A phenylalanine closed the target's chain, and its ring formed part of the binding site. The target was a UBP-type domain-containing protein from Rhabditida, possibly a single domain of it, and its partner was a helical minibinder of 81 residues. Every structure and every change in binding described here was computed, and none was measured.

The target's sequence: MWNKENDEAGSSTNPEIPPELAMHTVVPLTTCPHLEQVQPLPEIGIDAHSVCTACHLGAEPWLCLTCYRAQCGRYVHEHALLHHLETAHPMALSLADLSVWCYPCEAYVHNEVLIPAKSSAHESKFGERMPF

The starting binder's sequence: QSIAELQMYPFTIIVILRQVYDKLGDPKAFAEFAVALMKNLAKNPQLRESVKVAAHIYIDNIKDKKLRKELEDLYQELKKQ

This is the structural model for those sequences.
């Protein structure tokens, strides 16, 4: 149960997002030296509902873009970080939101090289490719 | 603007949301932020397509029923274009 019960029923909120919070974020890098380690999609494509190969939980799966194994993220058991530490594979795609993290650069990245993987994952989730 | 730049805008929104999720850690606080951000960005006609794509991706990531409904309603409105 990822959502702890705090039964504040009836709270009508329309929170204004503090500009300071938005200003402490950065756009994704458009290039990264580790993009060359992104491998072609597997022949069977991406299954966006993959579970972590280490703990078998389906929450927050990340997909390694070198070997295409799925592992859970930091809000579960961090097996994706362990996979990076064990293999040196640099980049992982979130199957939840399609963001891509590069571990050596410590940054989110978007680049045209990543579009086939993101589009395949999107098609797996929604039955249609991204509308680009 | 190039086609590549248009494709970047949804992933810019997604990366901003991811970074906020990393800082907040609280799924409900994140969901409140995400819905409010996308509603605000959708007021800019230049960003409507990007917000539509980002909203579609994020609907299933929101467990709170009220906030999920708000985001679904935004997505459906943006589809009418």
């Amino acid at each position: 149960m990822w959502n702890k019960e705090n039964d504040e029923a009836g709270s009508s909120t329309n929170p204004e997002i503090p500009p300071e919070l938005a200003m402490h974020t950065v756009v994704p890098l458009t290039t990264c030296p580790h993009l060359e380690q992104v491998q072609p999609l597997p022949e069977i494509g991406i299954d966006a509902h993959s579970v972590c190969t280490a703990c078998h939980l389906g929450a927050e799966p990340w997909l390694c873009l070198t070997c295409y194994r799925a592992q859970c993220g930091r809000y579960v058991h961090e097996h994706a970080l362990l996979h990076h530490l064990e293999t040196a594979h640099p980049m992982a795609l979130s199957l939840a939101d399609l963001s891509v993290w590069c571990y050596p650069c410590e940054a989110y990245v978007h680049n045209e090289v990543l579009i086939p993987a993101k589009s395949s994952a999107h098609e797996s989730k929604f039955g249609e490719r991204m509308p680009f | 603007q190039s086609i590549a730049e248009l494709q970047m805008y949804p992933f810019t929104i997604i990366v901003i949301l991811r970074q906020v999720y990393d800082k907040l850690g609280d799924p409900k606080a994140f969901a409140e932020f995400a819905v409010a951000l996308m509603k605000n960005l959708a007021k800019n006609p230049q960003l409507r397509e990007s917000v539509k794509v980002a909203a579609h991706i994020y609907i299933d990531n929101i467990k709170d029923k009220k906030l999920r409904k708000e985001l679904e309603d935004l997505y459906q409105e943006l589809k009418k274009q």

Each design was built from the best so far, the incumbent, and compared with it.

We began with F11I, and computed binding went down sharply. In the binder's first helix, Phe11 had rested against the target's His110, Lys118, Met130 and Phe132. With isoleucine there, the binder could not be placed reliably. A shorter, branched side chain probably could not span the surface that the ring had covered.

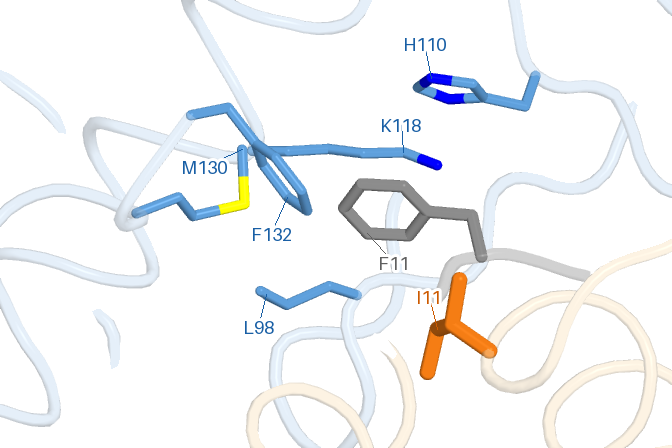
F11I is laid onto the earlier pose near target His110, Lys118, Met130 and Phe132, with the old side chain gray, the new one orange and the target's residues blue. Each close-up shows one of several predicted models, with close polar atoms joined by dashes; some don't hold up in repeat predictions, and the text doesn't count them.

R18H, further along that helix, was predicted to bind far worse. The binder's Arg18 had formed salt bridges with target Glu60 and Asp97, hydrogen-bonded to Ser94 and leaned on Trp62 and Tyr108. No dependable pose emerged for the variant. Histidine, shorter and mostly uncharged, presumably suited this acidic patch poorly.

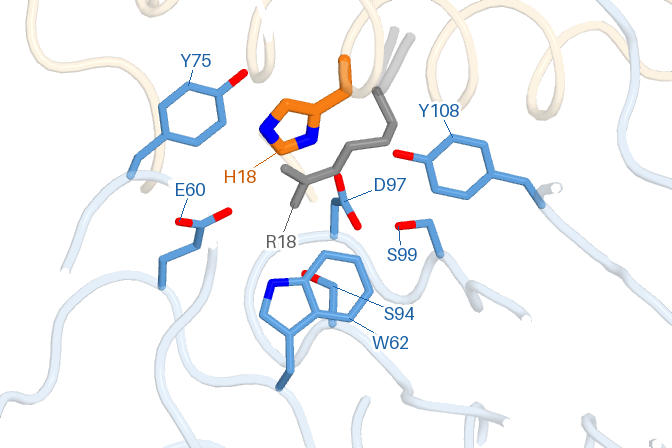
R18H is overlaid on the earlier pose among target Glu60, Trp62, Ser94, Asp97 and Tyr108.

With P27Q, in the second helix, computed binding fell steeply. The binder's Pro27 had touched target Trp2, and the glutamine version left the docking uncertain. Proline stacks well against aromatic rings and stiffens the backbone, so either property might have mattered.

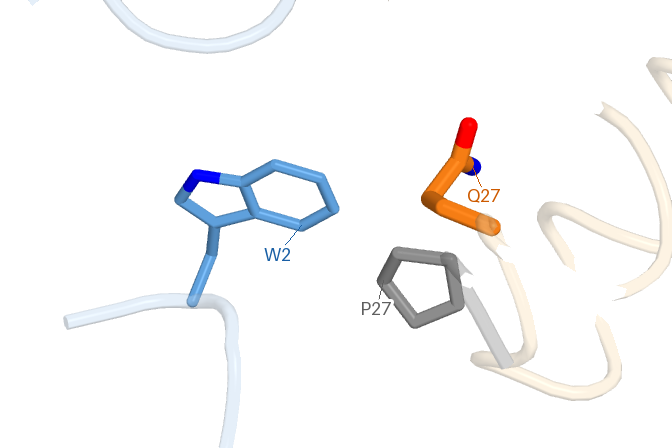
P27Q is placed on the earlier pose beside target Trp2.

Next came F30T, and computed binding went up, making this design the incumbent. Neither residue at this second-helix position made lasting contact with the target. Elsewhere, binder Asp22 gained a salt bridge to target Arg74, while binder Ile57 and Tyr58 lost their packing against target His122 and Asp97, respectively. The effect may have been indirect, through the way the binder's helices settled together.

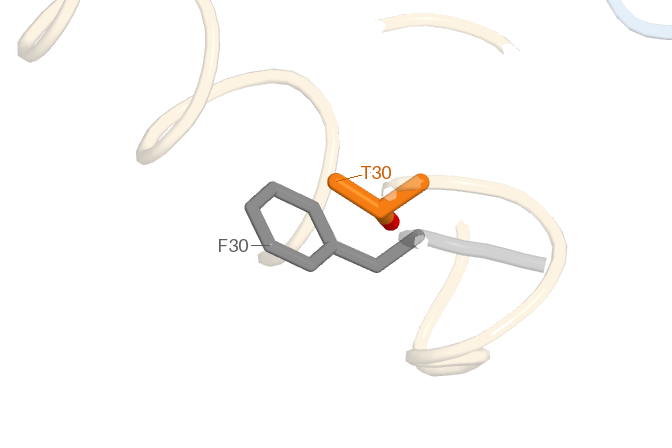
F30T is shown with no target residue near enough to draw.

Y58I, in the third helix, sent computed binding far down. The binder's Tyr58 had no persistent target contact in this incumbent, yet the isoleucine version could not be docked with any certainty. The contacts did not explain so large a loss.

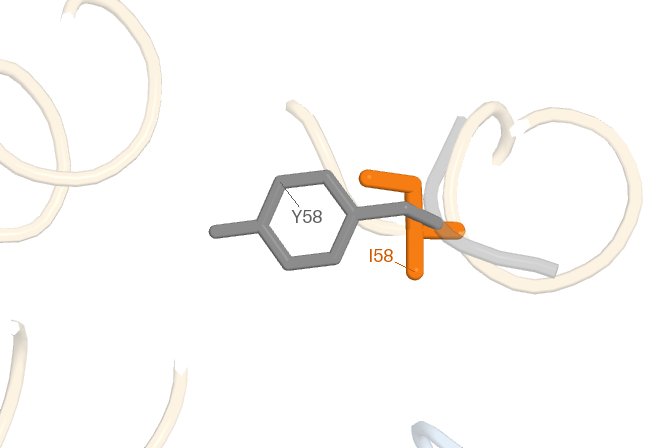
Y58I is laid onto the earlier pose, with no target residue within drawing range.

The design carrying T12K was predicted to bind much worse. In the first helix, the binder's Thr12 had nestled against target Val27 and Pro28, and lysine left no trustworthy pose. A long, charged side chain was probably hard to accommodate against those two nonpolar residues.

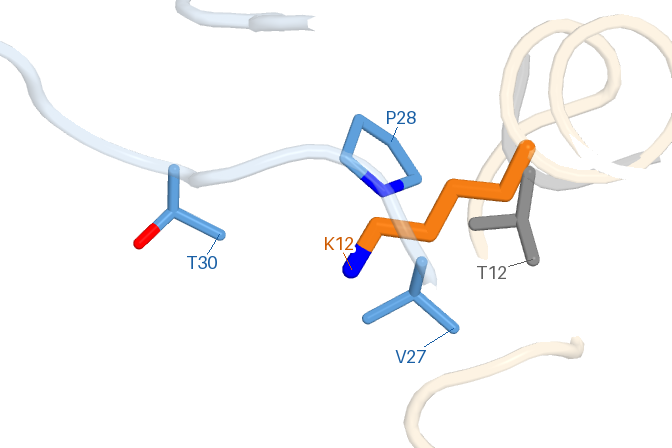
T12K is overlaid on the earlier pose near target Val27, Pro28 and Thr30.

I3R and L17I came together in the first helix, and computed binding went up by a wide margin. Both swaps were carried forward. Where Ile3 had lacked a regular partner, the binder's Arg3 lay against target Phe132 and hydrogen-bonded to its backbone. Position 17 made no stable target contact before or after.

Binder Leu6 also reached target Phe132, and binder Gln7 and Tyr21 gained backbone hydrogen bonds with target His110 and Tyr75, respectively. In exchange, binder Met8 left target Pro28, and binder Asp22 lost its links to target Arg74 and Tyr75. Arginine offers a greasy stem for a ring and a polar tip for a chain end, but neither swap could be credited alone.

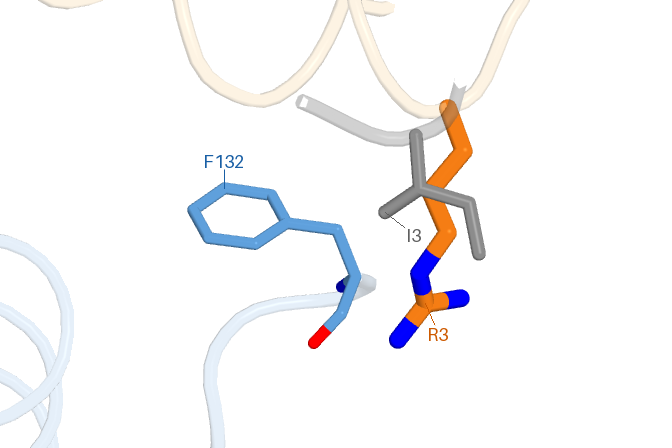
I3R is shown beside target Phe132, with the old binder laid onto the new pose.

With D22S, computed binding went down. Late in the first helix, the binder's Asp22 had still hydrogen-bonded to target Tyr108, whereas serine found no steady partner, perhaps for lack of reach or charge. Binder Arg3 also stopped packing against target Phe132, and binder Tyr21 lost its backbone hydrogen bond to target Tyr75.

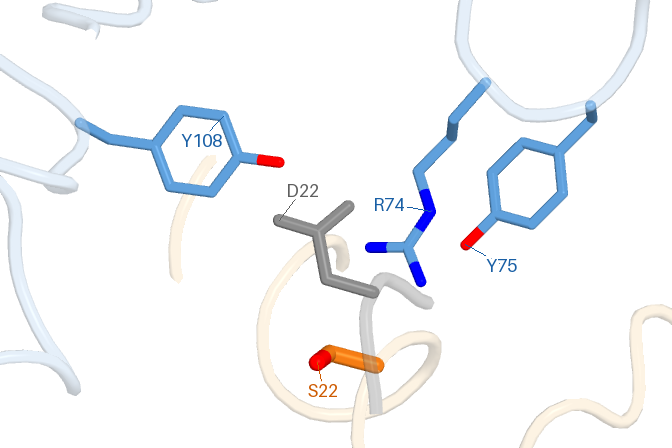
D22S appears with target Arg74, Tyr75 and Tyr108.

The pair I16R and F33R was predicted to bind far worse. In the first helix, the binder's Arg16 kept isoleucine's contact with target Thr25 and added a hydrogen bond to the backbone of Glu20. In the second, Arg33 gave up the contact that Phe33 had made with target Leu21.

The binder shifted, bringing its Met8 onto target Pro28 and its Tyr9 onto Pro18 and Leu21. Its Arg3 and Leu6 lost their packing with target Phe132, and its Gln7 the backbone bond to His110. Replacing two hydrophobic residues with charges may have disturbed the helical bundle, though each swap's share remained unknown.

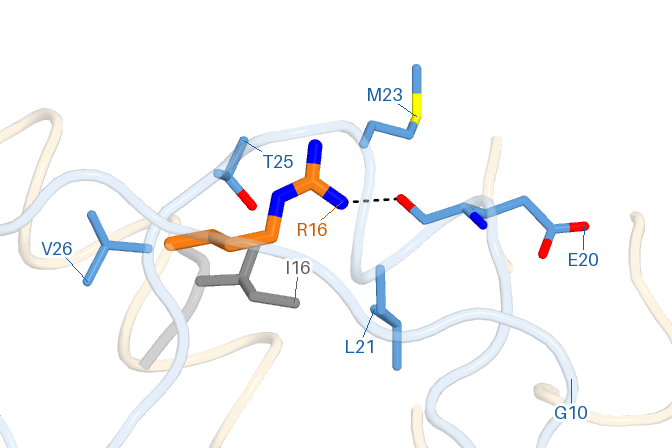
I16R is drawn with nearby target residues, including Glu20, Leu21 and Thr25.

P10L raised computed binding and gave us a new incumbent. In the previous one, the binder's Pro10 had no consistent target contact, but Leu10 reached target Phe132. The pose moved as well. Binder Tyr9 met target Ile17 and the backbone of Glu16, binder Gln7 traded its backbone bond with target His110 for a side-chain one, and binder Ile16 and Gln19 left target Thr25. Leucine plausibly helped both by covering the ring and by relieving the first helix of a proline.

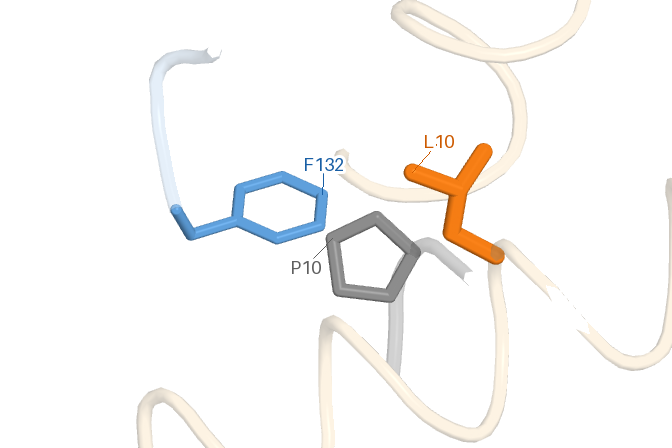
P10L is shown next to target Phe132.

L37M left computed binding about level, and the incumbent stayed. At this second-helix position, leucine and methionine both rested on target His24, suggesting that either flexible hydrophobic chain could serve.

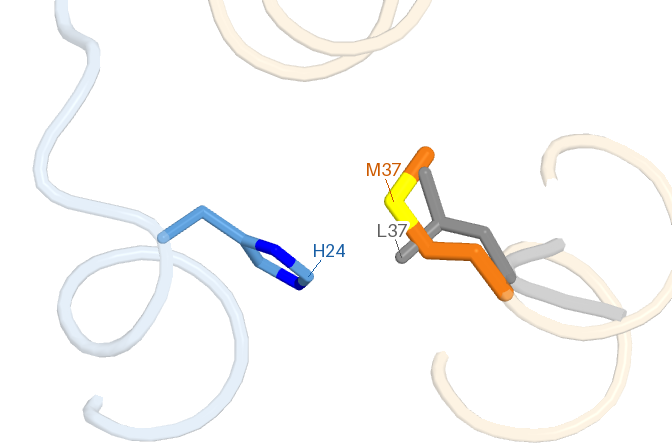
L37M appears beside target His24.

The Q46H design was predicted to bind about as well as the incumbent and was not kept. In the third helix, the binder's Gln46 had only grazed target Pro18, and histidine made no lasting contact. Binder Gln7 gained a hydrogen bond to the backbone of target Phe132, without evident benefit.

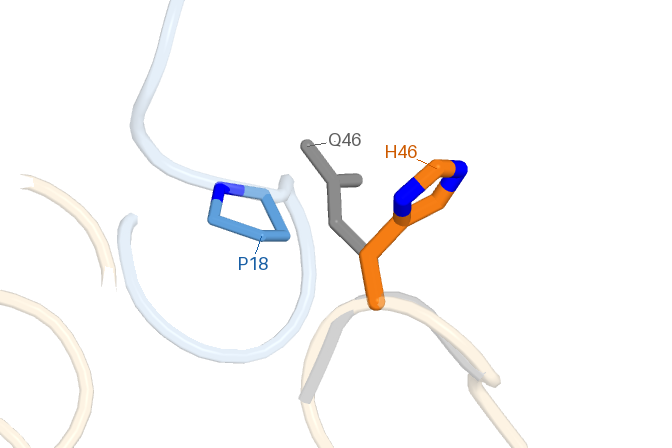
Q46H is drawn near target Pro18.

Y58R made little difference to computed binding, so tyrosine remained. By now the binder's Tyr58 was both touching and hydrogen-bonding to target Asp97, and arginine substituted a salt bridge. Binder Ile57 gained target Leu98, while binder Gln7 and Tyr9 lost their hydrogen bonds to target His110 and Glu16. A long side chain with a polar tip seemed acceptable here where isoleucine had not been, although the two swaps were made in different incumbents.

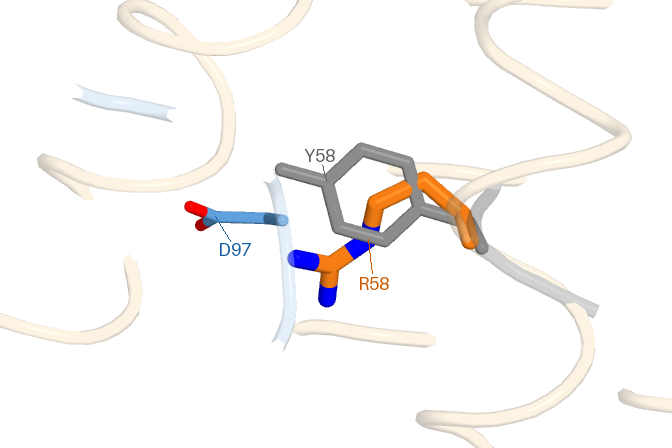
Y58R is shown with target Asp97.

When D22H was combined with K23I, computed binding dropped a long way. The binder's Asp22 had hydrogen-bonded to target Tyr108 and, through its backbone, to Tyr75. His22 bonded to both and also engaged target Arg74. Next door, binder Lys23 had just brushed target Tyr75, and Ile23 held no contact. Binder Gln19 lost target Tyr108, and binder Ile57 lost His122. The added hydrogen bonds were thus a poor guide to the outcome, and the contacts did not reveal which swap was responsible.

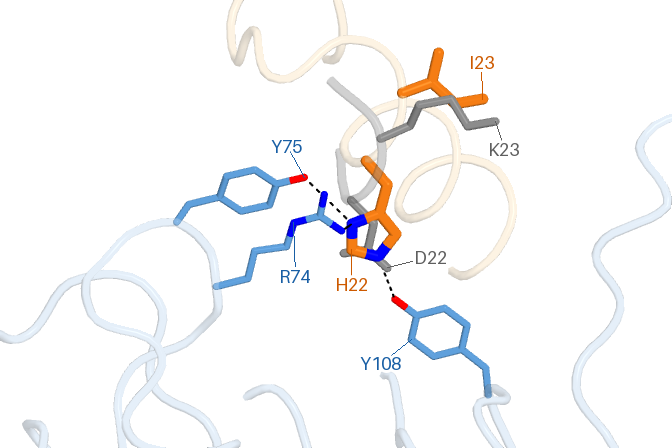
D22H and K23I appear with target Arg74, Tyr75 and Tyr108.

After R3G, computed binding was essentially unchanged, and the incumbent stood. The binder's Arg3 had formed a salt bridge with target Glu112 and lain against Phe132, which glycine only skimmed. Binder Tyr9, Thr12 and Leu37 also lost packing with target Ile17, Leu21 and His24, respectively. Arginine therefore looked dispensable, at least with Leu10 present, which cautioned against assigning it the earlier joint gain.

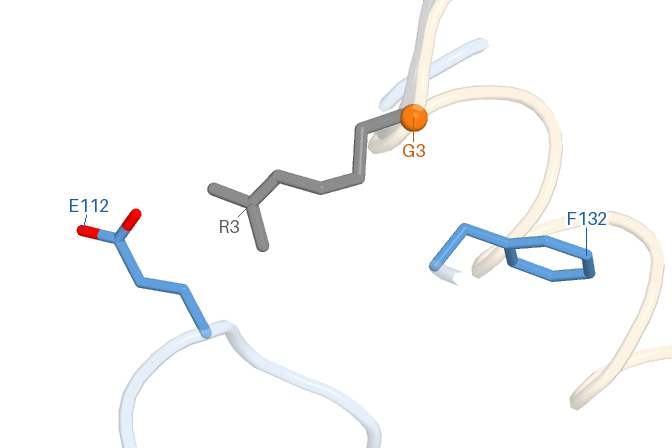
R3G is drawn with target Glu112 and Phe132.

L47R was predicted to bind neither better nor worse and was set aside. In the third helix, the binder's Leu47 had sat against target Pro18 and Leu21, while arginine found no regular partner. The pose shifted, with binder Tyr9 losing target Glu16, Ile17 and Pro18 and binder Ile57 gaining Leu98. This edge of the site appeared forgiving.

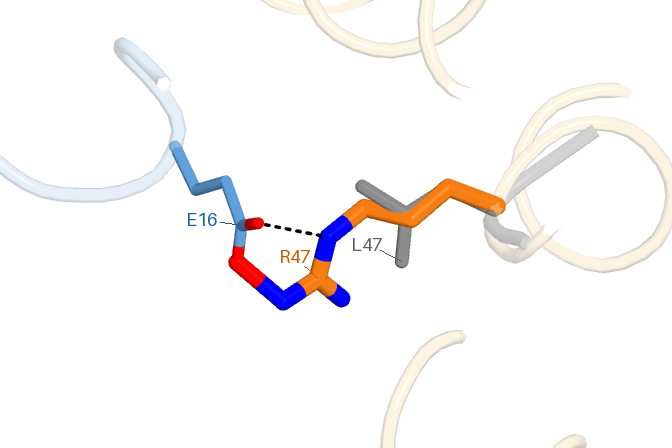
L47R is shown near target Glu16, with the old binder laid onto the new pose.

With L41A, computed binding held roughly steady, and leucine was retained. The binder's Leu41, in the second helix, had pressed against target Glu20 and Leu21, which alanine scarcely reached. Binder Ile13 and Ile16 took up contact with target Leu21, possibly compensating, as binder Tyr9 left it and binder Asn61 lost its packing with target Ala96.

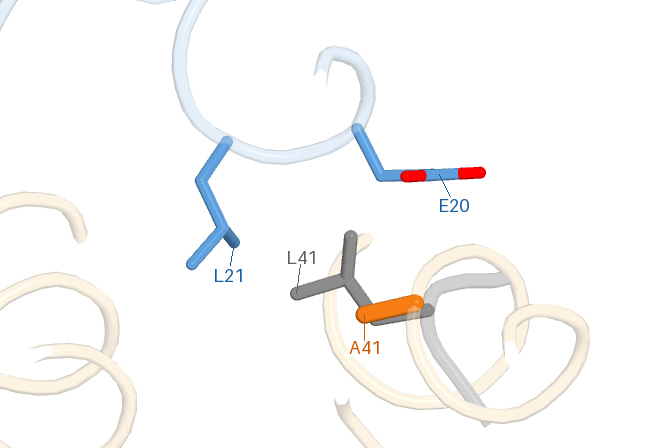
L41A appears beside target Glu20 and Leu21.

Q7I and F11T, both in the first helix, together brought computed binding down. The binder's Ile7 still touched target His110, Ile115 and Phe132 but lacked glutamine's hydrogen bond to His110. Binder Thr11 met target Pro28 and His110, without the ring's reach to Leu98, Lys118 and Met130. Binder Asp22 lost its backbone bond to target Tyr75, and binder Ile57 left His122. The result agreed with F11I in suggesting a need for a large ring, although the swap at position 7 could have contributed.

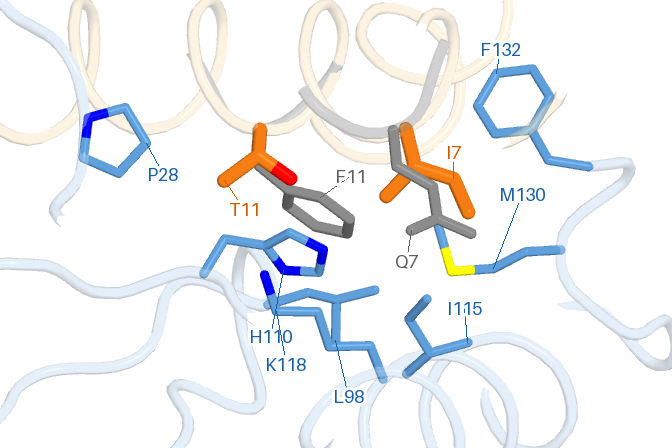
F11T and Q7I are shown among target Pro28, Leu98, His110, Ile115, Lys118, Met130 and Phe132.

The best design overall carried F30T, I3R, L17I and P10L. It was predicted to bind far better than the start, with a confidently modelled interface.

Its sequence: QSRAELQMYLFTIIVIIRQVYDKLGDPKATAEFAVALMKNLAKNPQLRESVKVAAHIYIDNIKDKKLRKELEDLYQELKKQ

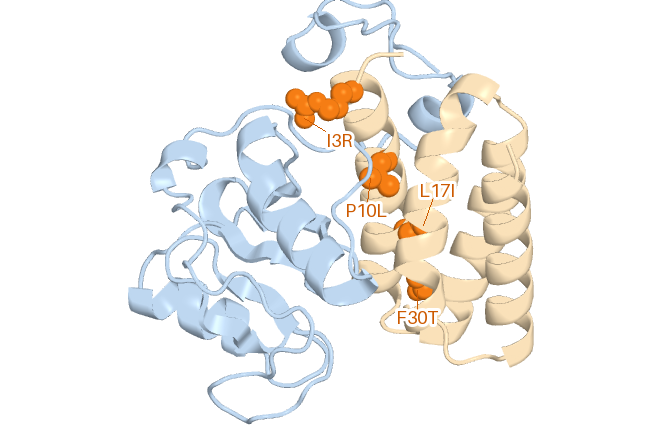
The whole final complex is shown with the target pale blue, the binder pale orange and the side chains that differ from the start as orange spheres.

So what did this target want from a binder? The predictions favored an interface carried by the first helix. They favored an aromatic ring at binder position 11, against target Leu98, His110, Lys118 and Met130, and an arginine at 18, reaching target Asp97 beside Trp62 and Tyr108. They preferred a compact threonine at 12, an aspartate at 22 for target Tyr108, and leucine over proline at 10, against target Phe132. At binder position 58, either tyrosine or arginine could address target Asp97. Away from the interface, threonine did better than phenylalanine at 30.

Arginine at 3 and isoleucine at 17 were favored as a pair, while binder positions 3, 37, 41, 46 and 47 each tolerated a single swap. The predictions argued against shrinking the side chains at 11, 18 or 22, and against lysine at 12, glutamine in place of proline at 27, or isoleucine at 58. They also disfavored paired arginines at 16 and 33, and histidine at 22 with isoleucine at 23, even though both pairs added hydrogen bonds.